A phenylalanine on a strand, close to a pair of methionines and a helical glutamate, marked the site on the target, an antibiotic biosynthesis monooxygenase from Flavobacteriia. The binder was a nanobody, numbered sequentially along its chain. All structures and effects on binding were predicted computationally, not measured.

Target sequence: MTKKATIVEMVLFKINDGISQEKAENQMSELNEFISKQDGFISRKTSVSEDGQFLDLVFWTDLESATIASEKAMENPKTLKAFEVIDERTMTFKHFSIFNEIQE

Starting nanobody: QVQLQESGGGLVQPGGSLRLSCAASGTTFSLAYLGWYRQAPGKERELVASILFSGKTEYAESVEGRFTISRDNVKNTLYLQMNSLKPEDTAMYYCRDEQSGSWGQGTQVTVSS

In silico complex, binder last:
Amino acid sequence: MTKKATIVEMVLFKINDGISQEKAENQMSELNEFISKQDGFISRKTSVSEDGQFLDLVFWTDLESATIASEKAMENPKTLKAFEVIDERTMTFKHFSIFNEIQE
Amino acid sequence: QVQLQESGGGLVQPGGSLRLSCAASGTTFSLAYLGWYRQAPGKERELVASILFSGKTEYAESVEGRFTISRDNVKNTLYLQMNSLKPEDTAMYYCRDEQSGSWGQGTQVTVSS
């Protein structure tokens, strides 16, 4: 039985000056090991726009699971190291309730 | 929705101290980017201090060395410790969640001899 996502977690940010996009992409990808082991995790997509805006989308079964994972992330040294690439003044962190989904 | 409520203002003599509190709800506080602002009558609201989720702080030049911003992620509360208060610190003080742009209702600080 496949778990179904009900929550999208969005992190939108630009990276700090002096950090290459390649380094930032690598650091964000290293979070997969932590995130994939969290209860309620469904999937993750990380992307970047033409003008350097990063978008990290994580799909969760429920808001409680997403919230617990974010609290654990703030206590995890590997996650905190990855956050050093983020220009914190540009970051948006938000949860959305999924109201519609379609697949081919 | 982000909700912010300031407290701790009051009347104090020059050289005195006050500690402002801002209770926050409706946000993931440990990841919040938060600030204290102030507005004196007839003036524009100005940044006093800010704190990033990393704990990094910034201060207005006029308050550096006298004011300390801090956060308690267990109590979801932002603080401003104000020492060596001067009459020019008299203002309405507001906390702000920089990510959402939400403001508290403000708390009055009056420094007079």

Initially, the binder's CDR1 loop lay against target M74, R89 and F93, and CDR2 against F83, E88, R89 and M91. Each variant was built from and compared with the parent sequence, the best design up to that point. All mutations were in the binder.

## Variant 1: T28S/Y33D

In CDR1, T28 rested on target F93 and Y33 on target R89. The variant underperformed in silico and was discarded. It had no reliable pose. Although aspartate could in principle pair with arginine, losing the tyrosine ring may have cost more.

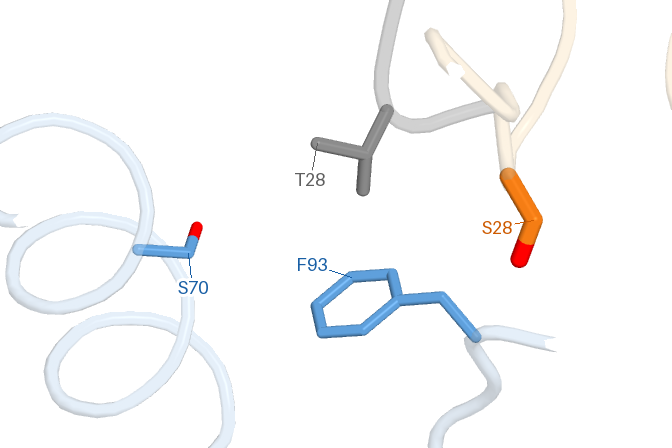
T28S overlaid on the parent pose near S70 and F93, with the old side chain gray, the new one orange and target residues blue. Throughout, dashed lines are the polar contacts of just the one model drawn; the description keeps to bonds found in a majority of the models.

## Variant 2: T28D/F29N

T28 touched target F93, whereas F29 had no stable partner. Computed binding went up, making this the parent sequence. The binder shifted, bringing D28 and N29 against target K94, a plausible partner for acidic and polar groups. Binder L31 left F93 and F53 stopped packing on E88, but S30 formed a backbone-to-backbone hydrogen bond with target F93 and A32 reached M91. The gain probably reflected this whole rearrangement.

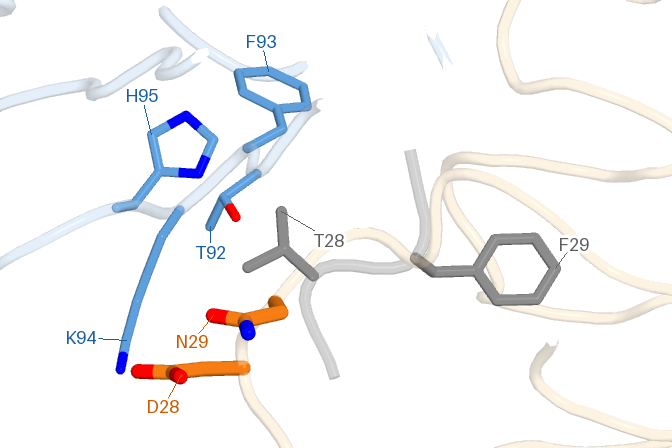
T28D/F29N beside target T92, F93, K94 and H95, with the old binder overlaid on the new pose.

## Variant 3: A32P/F53Y

A32 lay against target M91. In CDR2, F53 contacted target F83, M91 and F93 and hydrogen-bonded to E88 through its backbone. The pair outperformed the parent in silico and was carried forward. Both positions kept their contacts, and Y53 added target M74. Fuller coverage of this hydrophobic patch or a proline-stiffened loop could explain the gain.

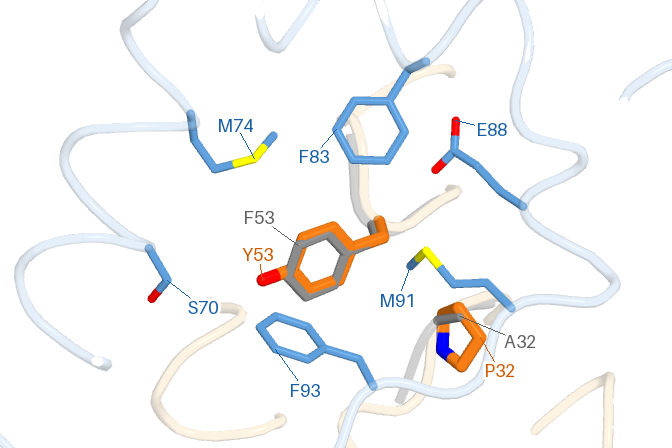
A32P/F53Y among target M74, F83, E88, M91 and F93.

## Variant 4: Y33T/S54I

Y33 lay along target R89, while S54 touched F83 and hydrogen-bonded to E88 through both backbone and side chain. Computed binding fell sharply, and the parent was retained. No dependable pose emerged, perhaps because the ring and the serine hydroxyl were removed together.

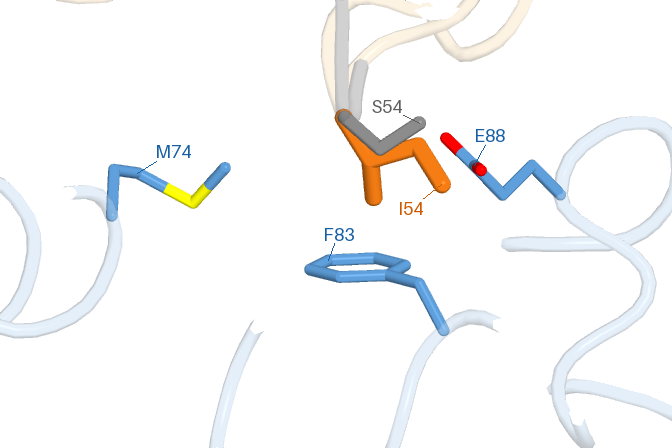
S54I overlaid on the parent pose near target M74, F83 and E88.

## Variant 5: D28Y/Y53F

D28 only grazed target K94, and Y53 covered the hydrophobic patch. This combination underperformed in silico and was dropped. Y28 reached target L63 and S97, but F53 lost F83 and M91, and binder Q99 in CDR3 exchanged its bonds to the R89 and M91 backbone for one to F93. The new contacts apparently did not compensate.

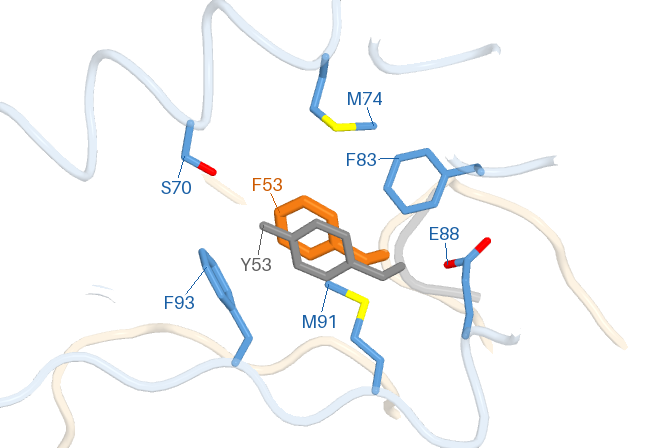
Y53F with target M74, F83, M91 and F93.

## Variant 6: Y53R

Y53 sat among target M74, F83, M91 and F93. With arginine there, computed binding dropped steeply, so the parent stood. The model could not place the binder with confidence, consistent with a charge being poorly tolerated among nonpolar side chains.

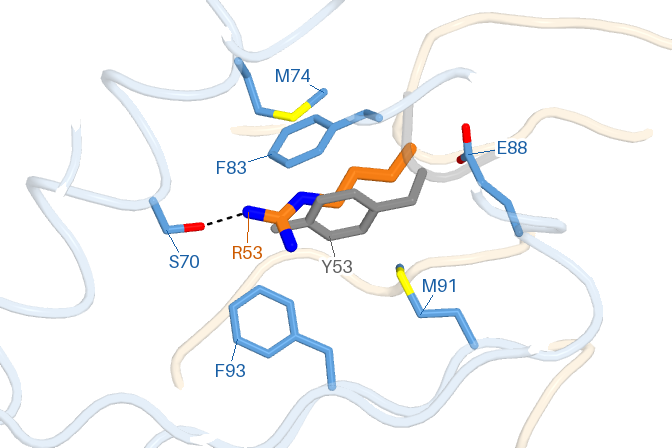
Y53R amid target M74, F83, E88, M91 and F93.

## Variant 7: P32L/K56W

P32 touched target M91, and K56 in CDR2 hydrogen-bonded to the F83 backbone. The variant underperformed badly in silico and was set aside. L32 extended to target T92 and F93, but W56 found no lasting partner. Binder Y53 left M91, and framework V74 left target T67 and E71. Leucine may have displaced its neighbors, although losing the lysine bond could also account for the result.

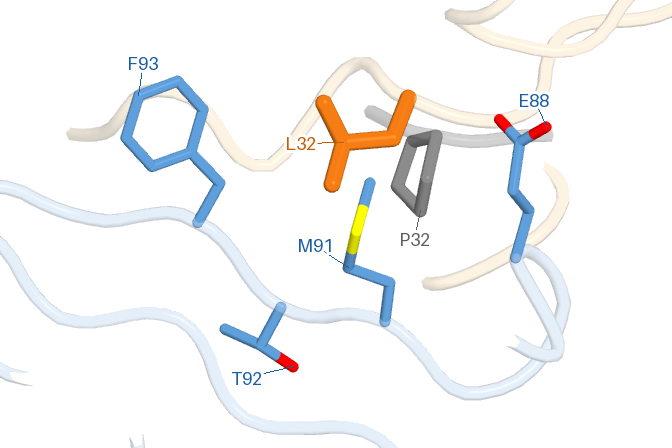
P32L beside target E88, M91, T92 and F93.

## Variant 8: Y53H

The Y53 ring spanned target M74, F83, M91 and F93. Histidine lowered computed binding greatly and was not kept. H53 held only M91 and the backbone bond to E88, and binder S54 lost F83. The smaller, more polar ring was probably unable to cover the patch.

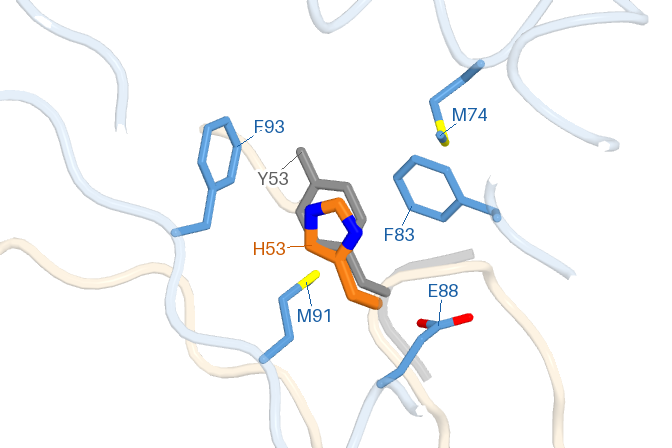
Y53H with target M74, F83, E88, M91 and F93.

## Variant 9: P32Y/Y33S

P32 and Y33 rested on target M91 and R89, respectively. Computed binding went down, leaving the parent in place. Neither new residue made a stable contact, and the binder shifted, breaking the backbone bond from S30 to target F93. New CDR1 contacts with target L63, M74 and F93 seemed a poor substitute.

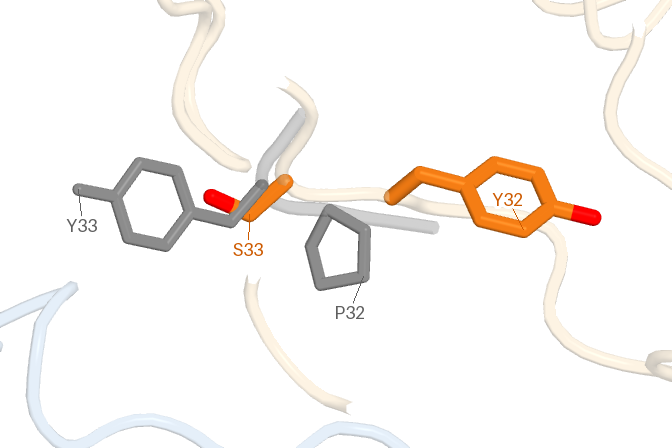
P32Y/Y33S, with the old binder overlaid on the new pose.

## Variant 10: Y53H/S54A

Y53 covered the hydrophobic patch, and the S54 hydroxyl bonded to target E88. The variant fell far below the parent in silico and was discarded. It lacked a credible pose, so removing the hydroxyl evidently did not rescue histidine at 53.

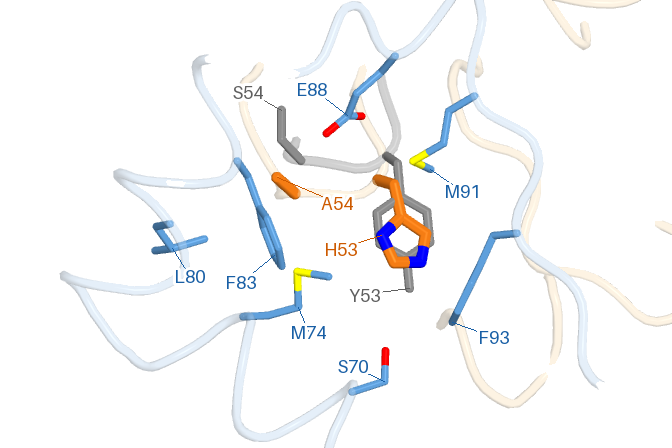
Y53H/S54A near target M74, F83, E88, M91 and F93.

## Variant 11: S30R

S30 in CDR1 lay against target F93, their backbones hydrogen-bonded. Computed binding rose strongly, and the variant became the parent sequence. R30 preserved both interactions and added a hydrogen bond to target S70. Nearby, binder D28 formed a salt bridge and N29 a hydrogen bond with target K94. By reaching from strand to helix, the long arginine probably steadied the whole loop.

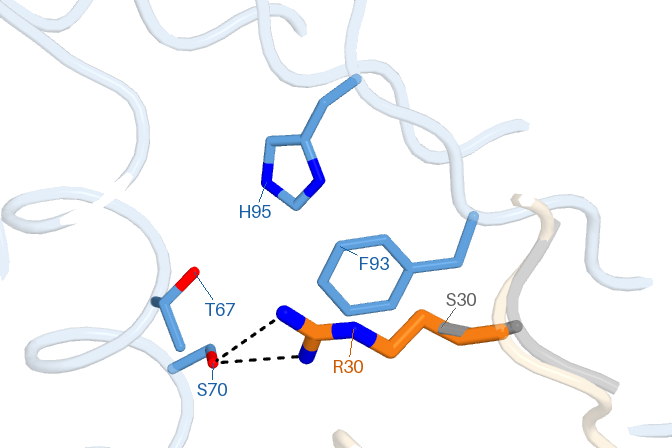
S30R among target T67, S70, F93 and H95.

## Variant 12: R30N/P32H

R30 linked target S70 and F93, while P32 touched M91. The variant underperformed by a wide margin in silico and was abandoned. N30 had no consistent contact, H32 lay on F93 instead of M91, and the D28 and N29 bonds to target K94 disappeared. Asparagine was likely too short to replace arginine, though histidine may also have disturbed the loop.

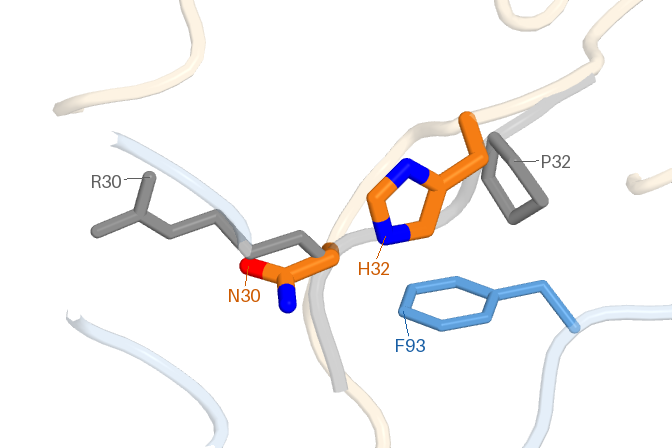
R30N/P32H near target F93, with the old binder overlaid on the new pose.

## Variant 13: S54A

S54 touched target F83 and bonded to E88 through backbone and side chain. Computed binding declined, and serine was retained. A54 lost only the side-chain hydrogen bond, suggesting that the hydroxyl itself contributed.

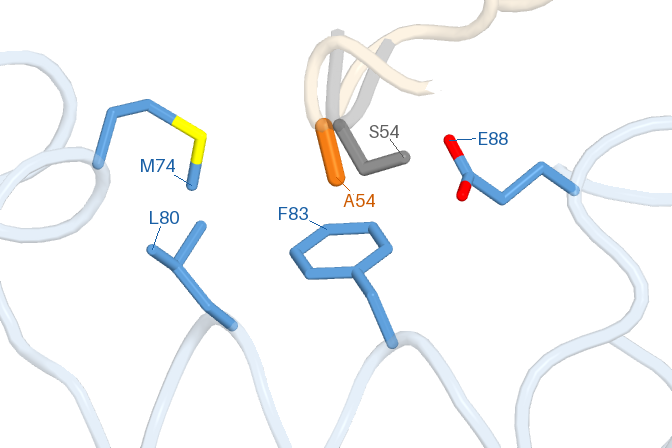
S54A beside target M74, L80, F83 and E88.

## Variant 14: S54Y/Q99F

S54 bonded to target E88, and Q99 to the backbone of R89 and M91. A large fall in computed binding followed, so neither mutation was kept. Y54 spread over target M74, F83, I86, E88 and M91 but lost the side-chain bond, while binder Y53 lost M74 and F83. F99 merely brushed the target. The neighboring tyrosines probably competed for one patch, and phenylalanine could not replace the glutamine's hydrogen bonds.

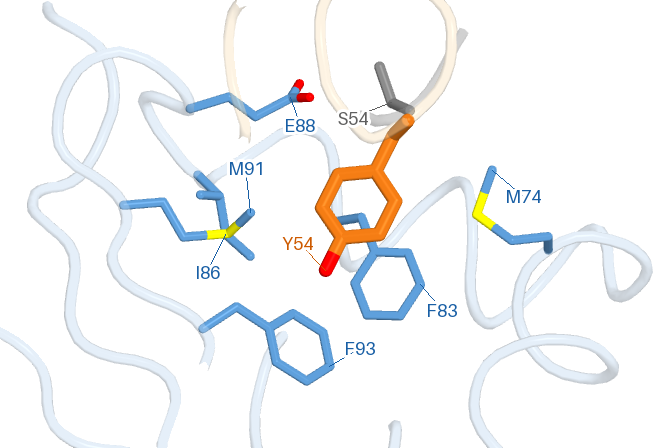
S54Y among target M74, F83, I86, E88 and M91.

## Variant 15: Y33K/S54L

Y33 contacted target R89, and S54 contacted F83 and E88. In silico, the variant underperformed severely and was dropped. Its pose was unresolved. Lysine may have been repelled by R89, and leucine offered no side-chain donor to E88.

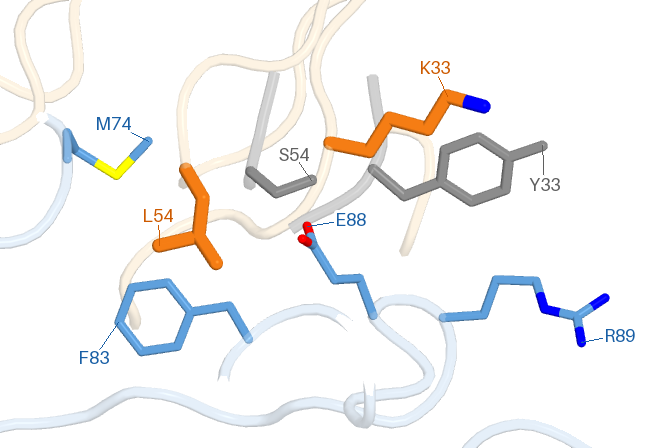
Y33K/S54L near target M74, F83, E88 and R89.

## Variant 16: Y53F/S54T

Y53 occupied the hydrophobic patch, with S54 bonded to target E88 beside it. Despite the conservative mutations, computed binding went down markedly, and the parent remained. T54 kept the E88 bonds and reached target L80, but F53 lost F83, binder N29 lost its bond to K94, and binder V74 left T67. These modest changes did not readily explain so large a drop.

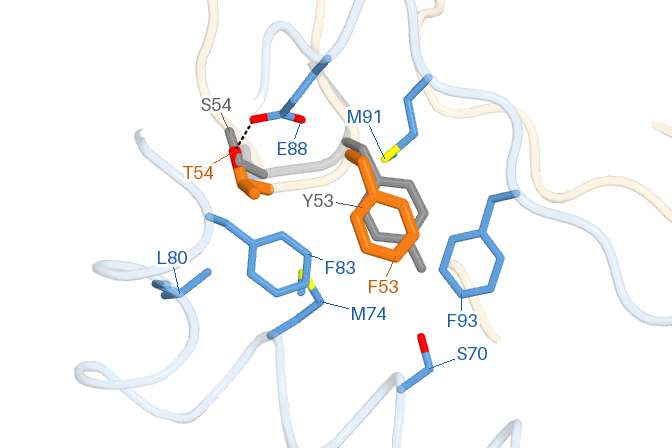
Y53F/S54T with target M74, L80, F83, E88, M91 and F93.

## Best design and what the target favors

Variant 11, carrying T28D/F29N/S30R/A32P/F53Y, was the best design. It far outperformed the starting nanobody in silico, with a confidently predicted interface.

Final sequence: QVQLQESGGGLVQPGGSLRLSCAASGTDNRLPYLGWYRQAPGKERELVASILYSGKTEYAESVEGRFTISRDNVKNTLYLQMNSLKPEDTAMYYCRDEQSGSWGQGTQVTVSS

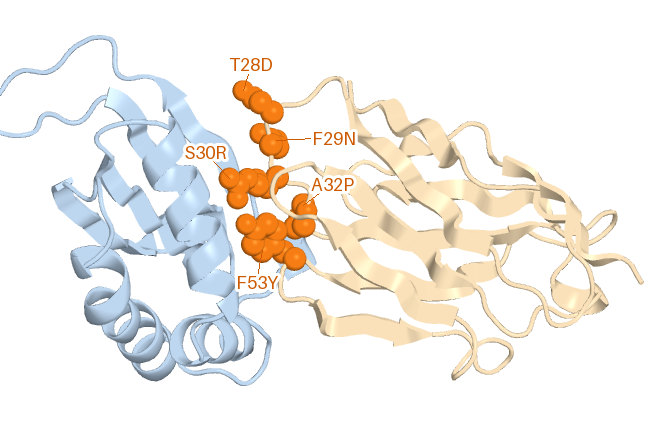
The final complex, with the target pale blue, the binder pale orange and the side chains that differ from the start as orange spheres.

The predictions favored a large aromatic residue, preferably tyrosine, at binder position 53, covering target M74, F83, M91 and F93, with a small serine at 54 bonded to E88. In CDR1 they favored arginine at 30, reaching target S70 while pairing with the F93 backbone, and acidic and polar residues at 28 and 29 facing K94.

Support was weaker for a compact proline at 32 on target M91, tyrosine at 33 on R89, and the bonds from binder K56 and Q99 to the target backbone, since these positions were never changed alone. The predictions argued against arginine or histidine at 53 and removal of the hydroxyl at 54. Added bulk at 32 or 54 appeared only in variants that underperformed, even when it made more contacts.